This target is an ArnR1-like winged helix-turn-helix domain-containing protein from Archaeoglobales, and the chain shown may be only one domain of it. Winged helix-turn-helix folds are best known for binding DNA. The binder is a nanobody, and both chains are numbered sequentially from their first residue.

Target sequence: MQWIRILEFLWKRGESELKEIAKNIRVPEVVVKLEVERMKEKGFVNVDNEKVKISEKGLKELQKYVKRI

Starting nanobody: QVQLVESGGGSVQAGGSLRLSCVASGDISSIYGMGWFRQAPGKEREGVAALTVRTGRTYYADSVKGRFTVSLDNAKNTVYLQMNSLKPEDTALYYCAADAKIPGSDHPLDYFWYWGQGTQVTVSA

Predicted structure:
């Protein structure tokens, strides 16, 4: 579940660049770009000039998985 | 629920060109993105190029920018990888992949990658 790993990274590190996300979660940058584009379309992240930030909706969704683990 | 069949691999001398094809079948409407990955012996699989089906936006690994072009023929459900100016470092097993919605899931982010069997590309010096 790449989107959970992306949201968790953003929650811990704050606003981050796509290359930094890909490096830290050890997922190809091409995959992260596709995932982030879809996550932006669904309102889970905000993207500005290659910088990605978790949204309020994204944080609420992440809390369903982090708290239960 | 998505099947992918690659073709077009082979052997070529450095500086040459190859065109890979990948035909998608099954639940085509579930596909968000398609792309190409490669794995050389002893190395991790890497992303090469991808596109989003709806918008046609493309993404490339830095190592292939300017040399490789990914494209889609929607009428044939076929993604292509045009590989020009090939180098020995491009030698790898190339996989077609599709990022598609999980059947029956209501979660807007429930997607996963389907993979083809791979086609070998060998570039000799």
């Amino acid at each position: 579940m790449q989107w959970i790993r992306i949201l968790e990274f953003l929650w811990k590190r704050g606003e981050s660049e796509l290359k930094e996300i890909a490096k830290n979660i050890r997922v190809p940058e091409v995959v992260v770009k596709l995932e982030v584009e879809r996550m932006k379309e669904k309102g889970f992240v905000n993207v500005d000039n290659e910088k990605v930030k978790i949204s309020e909706k994204g944080l609420k969704e992440l809390q369903k998985y982090v708290k239960r683990i | 629920q998505v099947q992918l069949v690659e073709s077009g691999g082979g052997s070529v001398q450095a500086g040459g060109s190859l065109r890979l094809s990948c035909v998608a079948s099954g639940d085509i409407s579930s596909i968000y993105g398609m792309g190409w990955f490669r794995q050389a012996p002893g190395k991790e699989r890497e992303g090469v190029a991808a596109l989003t089906v709806r918008t046609g936006r493309t993404y490339y690994a830095d190592s292939v920018k300017g040399r490789f072009t990914v494209s889609l023929d929607n009428a044939k459900n076929t993604v292509y990888l045009q590989m020009n100016s090939l180098k020995p470092e491009d030698t790898a097993l190339y996989y077609c992949a599709a990022d598609a919605k999980i059947p029956g899931s209501d979660h807007p982010l429930d997607y996963f990658w389907y993979w083809g069997q791979g086609t070998q590309v060998t570039v000799s010096a």

The site is mostly helical. One helix offers V30, V31, L34 and R38 among the acidic residues E35, E37 and E41, with K33 and K42 close by. Beside it lies a greasier patch made of W3, M39 and F44, with M1, E61 and Y65 at its edge. In the starting model, Y32 in CDR1 sits against the target's R38 and E41, Y59 in CDR2 covers K33 and L34, and CDR3 supplies most of the rest: H107, P108 and L109 on the greasy patch, Y111 on R38, and W113 on V31 and L34. All structures and all shifts in binding described here come from a structure prediction model's own confidence in the interface; nothing has been measured at the bench, and whether any of these designs binds is unknown.

Trial 1 is Y111K, in CDR3. Due to Y111K, the interaction is predicted to be undermined, so the starting design remains the running best. Y111 lies against the target's R38. K111 leaves it and forms a salt bridge with E35 instead. The new ion pair apparently does not repay the lost aromatic contact, perhaps because a lysine is also poorly suited to a spot near an arginine.

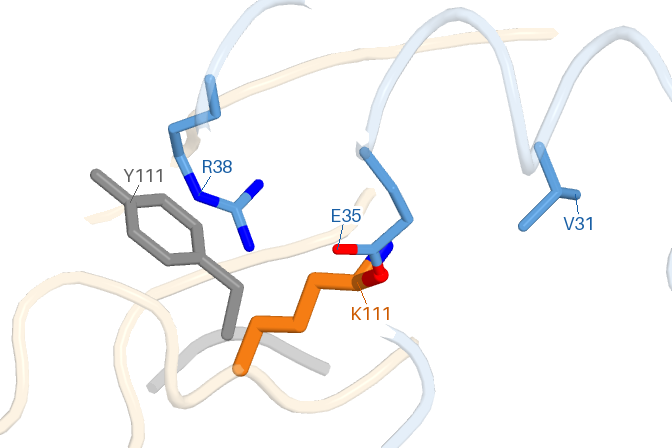
Close-up of Y111K, with the old side chain gray, the new one orange, and target residues V31, E35 and R38 blue. In every panel, a dashed line is a polar contact in that particular model; the text counts only contacts that most of the models share.

Trial 2 is L109F, also in CDR3. Flagging L109F — probably far looser than the running best, which stands. L109 nestles among the target's W3, R38, M39, K42 and F44, and its backbone hydrogen-bonds to W3. F109 keeps most of that company but loses R38, and the neighboring H107 and P108 lose contacts too. The likeliest reading is that the larger ring does not fit the space leucine fills.

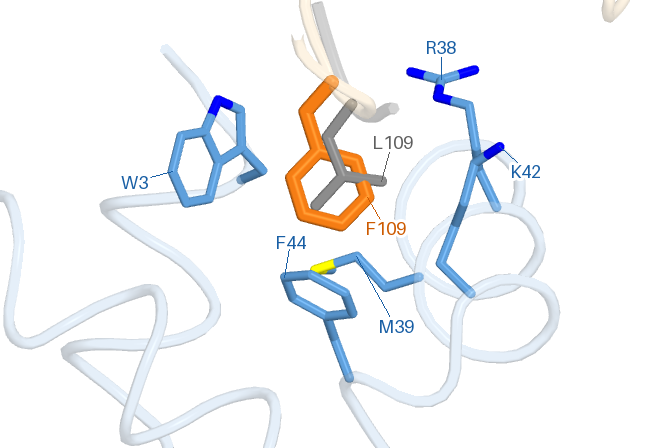
Close-up of L109F, with target residues W3, R38, M39, K42 and F44 in blue.

Trial 3 is Y32S, in CDR1. Picture the target bound by the Y32S variant, which is predicted to associate less readily than the running best; the mutation is dropped. Y32 rests on R38 and E41 and hydrogen-bonds to E41. S32 manages a hydrogen bond to R38 but is too small to cover either residue, which probably accounts for the loss.

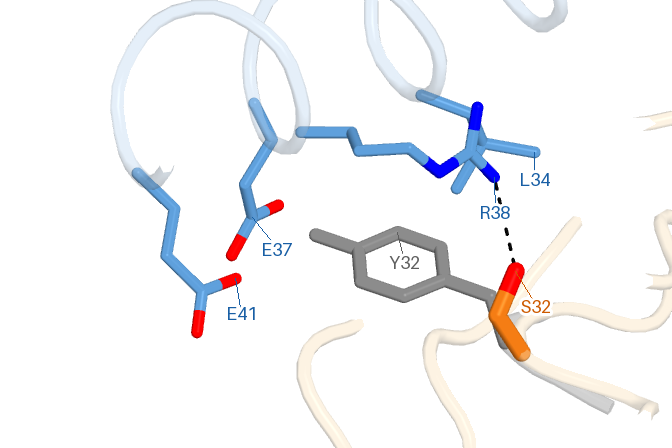
Close-up of Y32S, with target residues L34, E37, R38 and E41 in blue.

Trial 4 is W113F, near the end of CDR3. Probably, W113F leaves the binder binding the target less tightly, and the running best is unchanged. W113 covers V31 and L34, and F113 touches the same pair. It is a smaller aromatic, so it may bury them less fully. Y59 also loses its hydrogen bond to the target's E37 in this model, and the two effects cannot be separated.

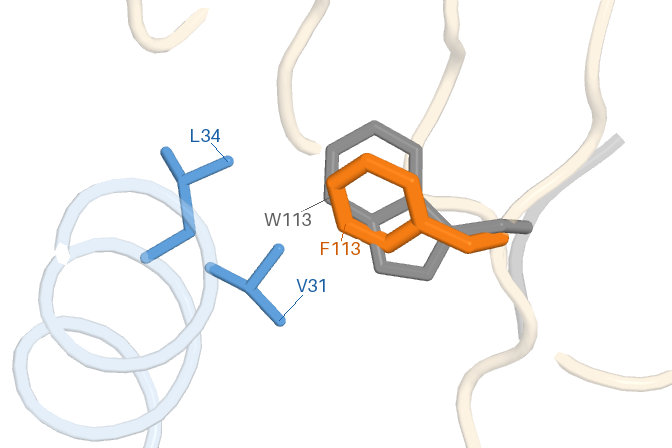
Close-up of W113F, with target residues V31 and L34 in blue.

Trial 5 is D110F, in CDR3. D110F in the binder: likely on par with the running best, so it is not carried forward. D110 makes only marginal contact with the target's M1 and W3, while F110 settles onto both and onto Y65. Meanwhile L109 next door gives up its contacts with R38 and K42. The new aromatic contact may simply be offset by that disturbance.

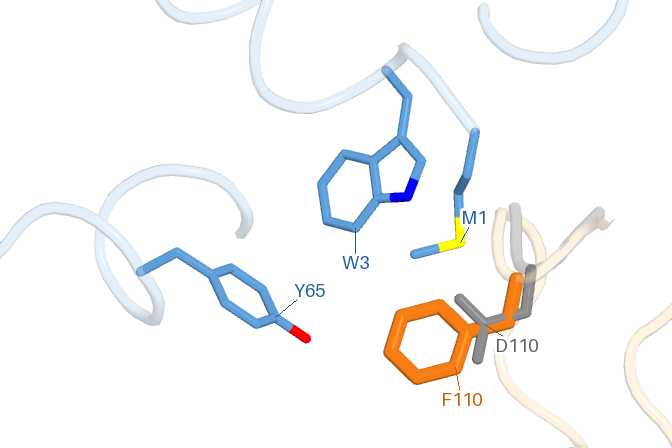
Close-up of D110F, with target residues M1, W3 and Y65 in blue.

Trial 6 is Y32R, back in CDR1. The predicted outcome of Y32R is a large loss of binding to the target, and the running best stays. The tyrosine's contacts with R38 and E41 are gone, and the model cannot place the arginine with any certainty. Putting a positive charge beside the target's R38 is a plausible cause, despite E41 being near.

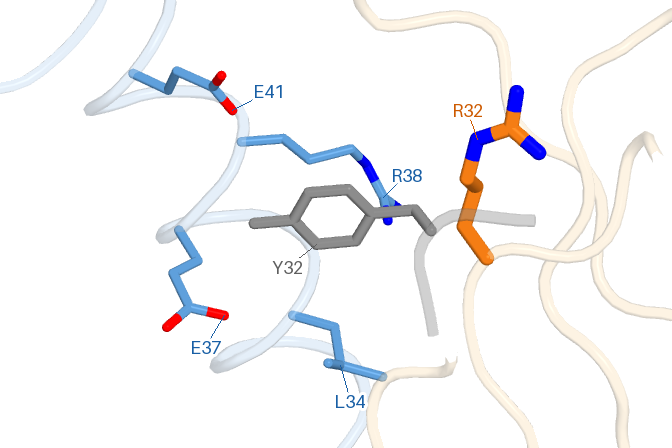
Close-up of Y32R, with target residues L34, E37, R38 and E41 in blue.

Trial 7 is R54W, in CDR2. Due to R54W, the interaction is predicted to be essentially undisturbed, and the mutation is not kept. R54 forms a salt bridge with the target's E41, whereas W54 finds no lasting partner. In the same model T52 and T55 pick up hydrogen bonds to E37, which may make up for the lost ion pair.

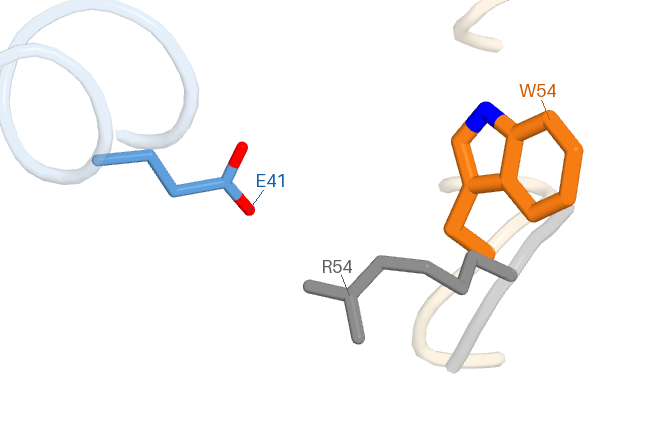
Close-up of R54W, with target residue E41 in blue.

Trial 8 is L109V. Flagging L109V — probably far looser than the running best, which is retained. V109 still reaches W3, R38, M39, K42 and F44, but the backbone hydrogen bond to W3 disappears. Valine is the shorter side chain, so it probably fills the greasy pocket less well, even with H107 gaining contacts to F44 and Y65.

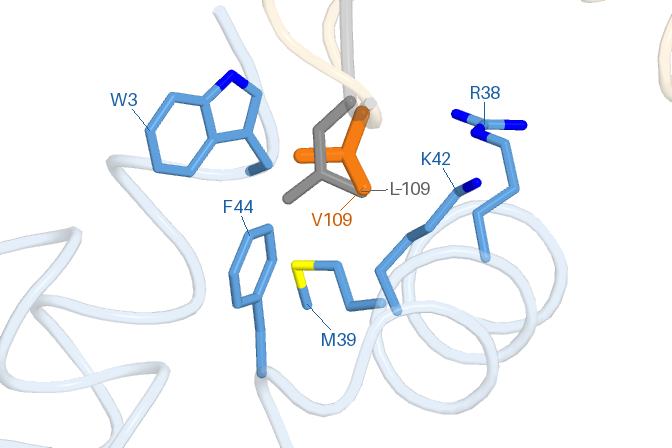
Close-up of L109V, with target residues W3, R38, M39, K42 and F44 in blue.

Trial 9 is L109D. Picture the target bound by the L109D variant, which is predicted to associate far less readily than the running best; the mutation is discarded. D109 keeps only W3 of the leucine's neighbors, and H107 lets go of W3 and E61. A charged side chain is a poor match for a largely hydrophobic pocket, and here the disruption spreads to the next contact along.

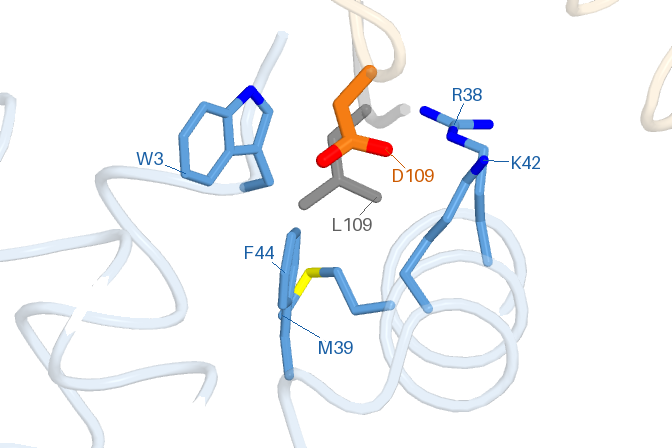
Close-up of L109D, with target residues W3, R38, M39, K42 and F44 in blue.

Trial 10 is T52I, in CDR2. Probably, T52I leaves the binder binding the target more tightly, and the mutation is carried forward: the running best is now the starting design plus T52I. T52 only grazes L34 and E37, while I52 lies firmly against E37. Y59 loses its hydrogen bond to E37 along the way. A bulkier, greasier side chain likely makes better use of this stretch of helix.

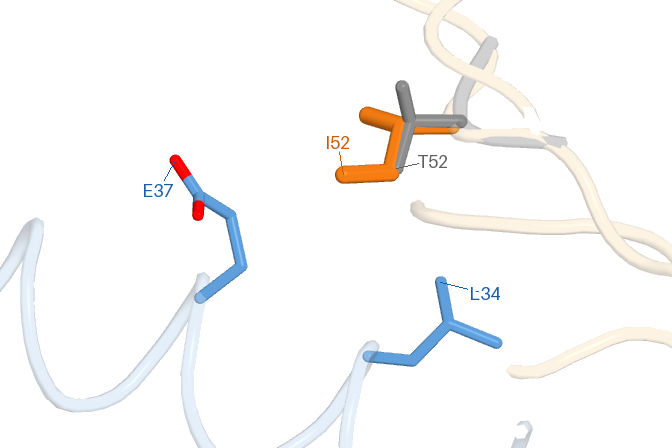
Close-up of T52I, with target residues L34 and E37 in blue.

Trial 11 is Y111M, made on the T52I design. Y111M in the binder: likely a poorer binder than the running best, so Y111 stays. M111 still touches the target's R38, and D110 gains a hydrogen bond to W3. What is missing is the aromatic ring, whose flat face suits an arginine; that would also fit the result for lysine here.

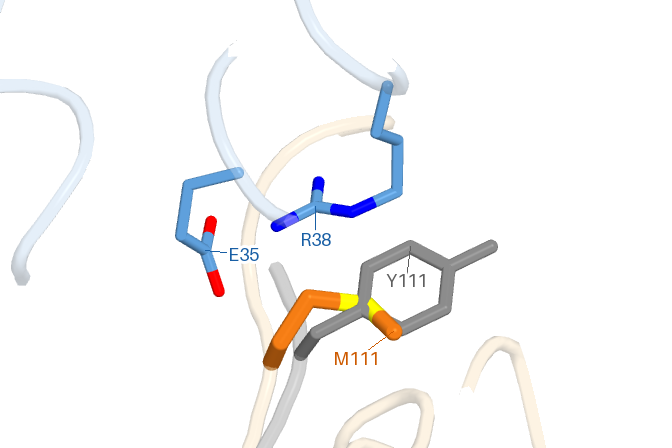
Close-up of Y111M, with target residues E35 and R38 in blue.

Trial 12 is Y32D. The predicted outcome of Y32D is a large loss of binding to the target, and the running best holds. In the T52I design, Y32 touches L34, R38 and E41, and its side chain hydrogen-bonds to E41 and to the backbone of R38. D32 replaces all this with a salt bridge to R38. One ion pair probably cannot stand in for the ring, particularly with the like-charged E41 nearby.

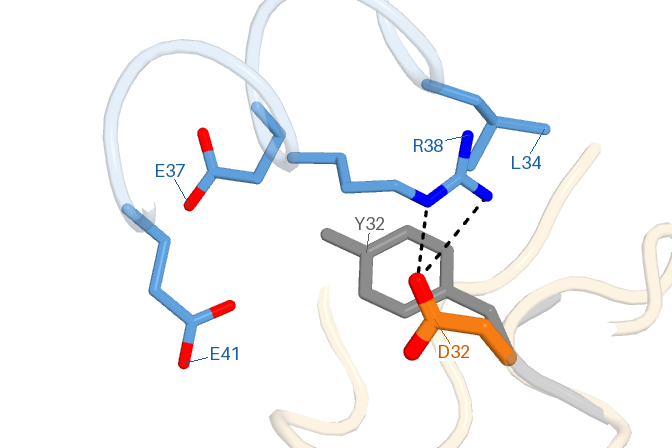
Close-up of Y32D, with target residues L34, E37, R38 and E41 in blue.

Trial 13 is Y32S, now tried alongside T52I. Due to Y32S, the interaction is predicted to be severely undermined, and the running best is unchanged. S32 again offers only a hydrogen bond to R38, and L109 loses touch with K42. The predicted penalty is heavier than in the starting design, perhaps because the tyrosine has more contacts to lose here.

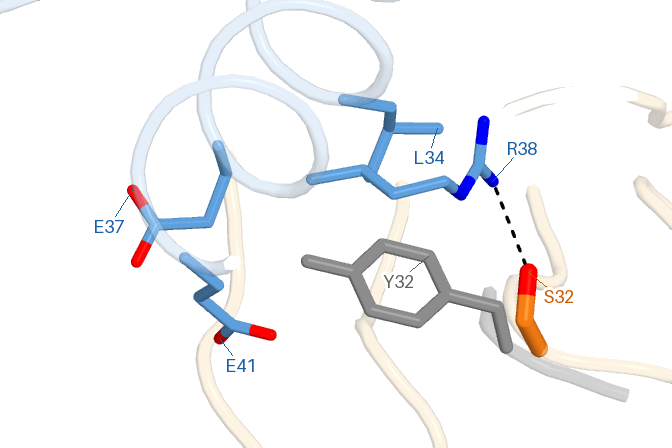
Close-up of Y32S, with target residues L34, E37, R38 and E41 in blue.

Trial 14 is Y32R, likewise repeated with I52 in place. Flagging Y32R — probably far looser than the running best, so the tyrosine remains. As before, the arginine has no reliable position in the model, and the tyrosine's contacts vanish. Repulsion from the target's R38 is still the simplest explanation.

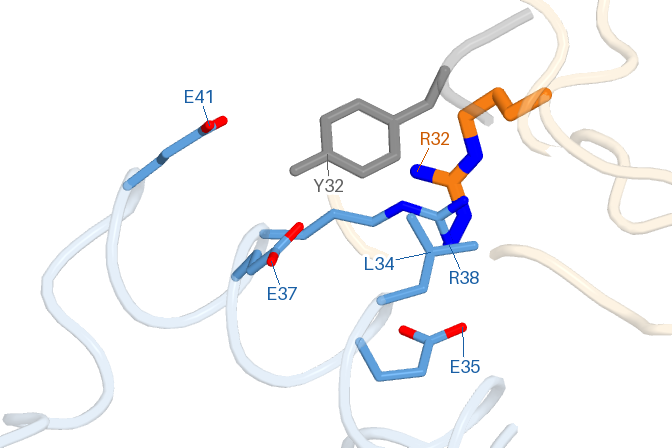
Close-up of Y32R, with target residues L34, E35, E37, R38 and E41 in blue.

Trial 15 is L109W. Picture the target bound by the L109W variant, which is predicted to associate less readily than the running best; leucine is kept. W109 holds on to W3, M39 and F44 and gains a hydrogen bond to E61, but it leaves R38 and K42 and H107 loses its contacts with W3 and E61. The bulky ring seems to take over ground that H107 already covers.

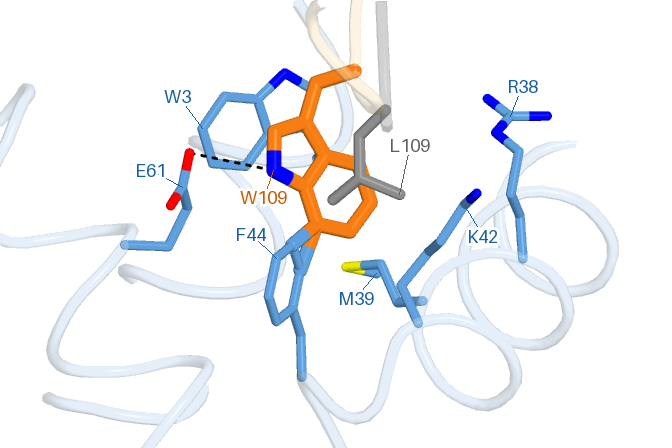
Close-up of L109W, with target residues W3, R38, M39, K42, F44 and E61 in blue.

Trial 16 is Y59D, in CDR2. Probably, Y59D leaves the binder binding the target less tightly, and the running best stands. Y59 lies over the target's K33. D59 stays beside that lysine and adds a salt bridge to it, a sensible pairing of charges on paper. The loss of the broad aromatic surface probably matters more.

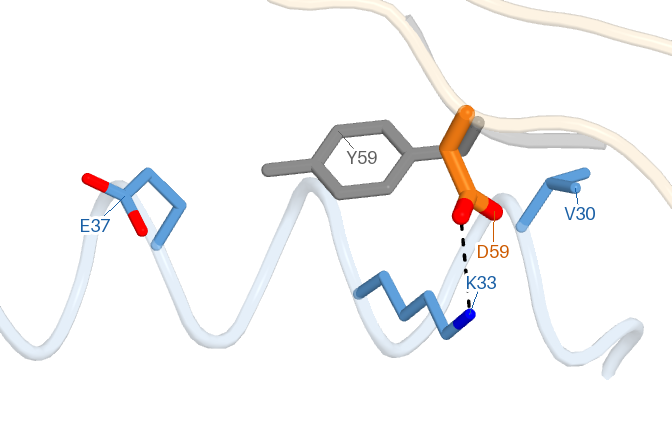
Close-up of Y59D, with target residues V30, K33 and E37 in blue.

Trial 17 is Y32L. Y32L in the binder: likely a far poorer binder than the running best, and it is not adopted. The model finds no dependable position for the leucine, and the tyrosine's contacts with L34, R38 and E41 go with it. Leucine is greasy but can form no side-chain hydrogen bonds, which is probably a handicap between an arginine and a glutamate.

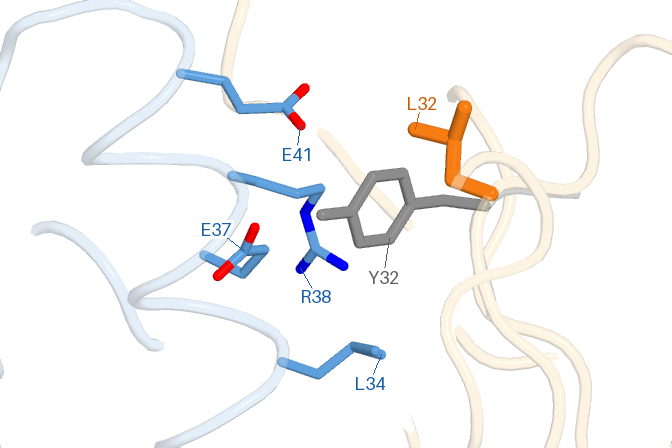
Close-up of Y32L, with target residues L34, E37, R38 and E41 in blue.

Trial 18 is P108N, in CDR3. The predicted outcome of P108N is a loss of binding to the target, so the proline is retained. P108 sits on K42 and F44, but N108 reaches only K42. D110 gains a hydrogen bond to W3, while L109 loses K42. Swapping a nonpolar side chain for a polar one beside F44 is the likely weakness.

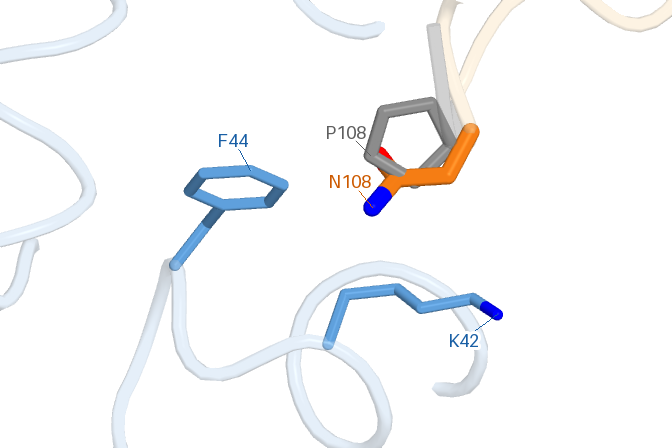
Close-up of P108N, with target residues K42 and F44 in blue.

Trial 19 is F112E, in CDR3. Due to F112E, the interaction is predicted to be reinforced, and the mutation joins T52I in the running best. Neither F112 nor E112 has a steady contact with the target. The only change nearby is that D110 now touches M1, which hardly explains the gain, so the cause remains open.

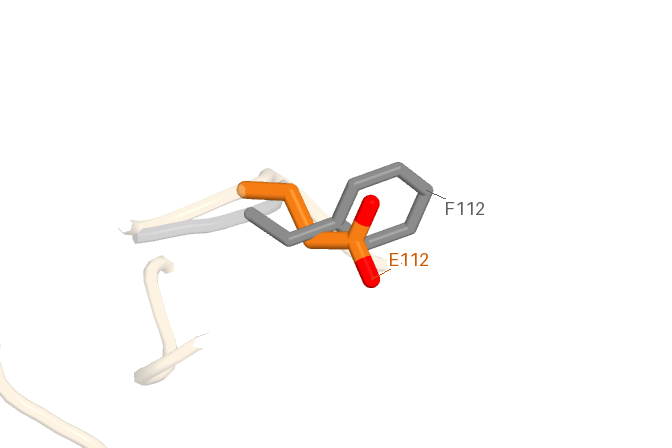
Close-up of F112E, with the old side chain gray and the new one orange; no target residue is close enough to be drawn.

The overall best design is therefore the starting nanobody with T52I and F112E, and it is predicted to bind far better than the start.

Best design: QVQLVESGGGSVQAGGSLRLSCVASGDISSIYGMGWFRQAPGKEREGVAALIVRTGRTYYADSVKGRFTVSLDNAKNTVYLQMNSLKPEDTALYYCAADAKIPGSDHPLDYEWYWGQGTQVTVSA

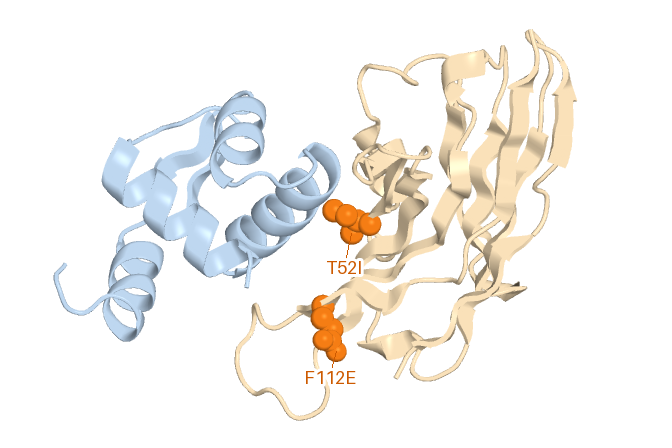
The whole final complex, with the target pale blue, the binder pale orange, and the side chains that differ from the start shown as orange spheres.

What this target wants, as far as the predictions go, is a few well-shaped side chains more than extra charge. Position 109 favors leucine, set among the target's W3, R38, M39, K42 and F44. Shorter valine, bulkier phenylalanine and tryptophan, and charged aspartate are all predicted to be worse, so both size and greasiness seem to count. Position 32 favors tyrosine, which can cover R38 and E41 while hydrogen-bonding; serine, aspartate, arginine and leucine each lack part of that combination.

Aromatic side chains are also favored at 111 against R38, at 59 over K33, and at 113 on V31 and L34, where tryptophan is preferred to phenylalanine. Proline suits position 108 beside F44. At 52, isoleucine is favored over threonine, and in the best model it rests on L34 and E37. H107, which bridges W3 and E61, and the salt bridges from D62 to K19 and from D99 to R38 are present in the best model but were never varied, so their worth is untested.

The main thing to avoid is trading a well-packed ring or leucine for a single new salt bridge: Y111K, Y32D and Y59D each gain one and are still predicted to lose. Positive charge beside R38 looks unwise, as does polarity in the pocket around W3 and F44. The salt bridge from R54 to E41 appears dispensable, at least in the starting design, and new aromatic contact at 110 brings no predicted gain. Glutamate at 112 is favored for reasons the contacts do not reveal, so it is better treated as an observation than as a rule.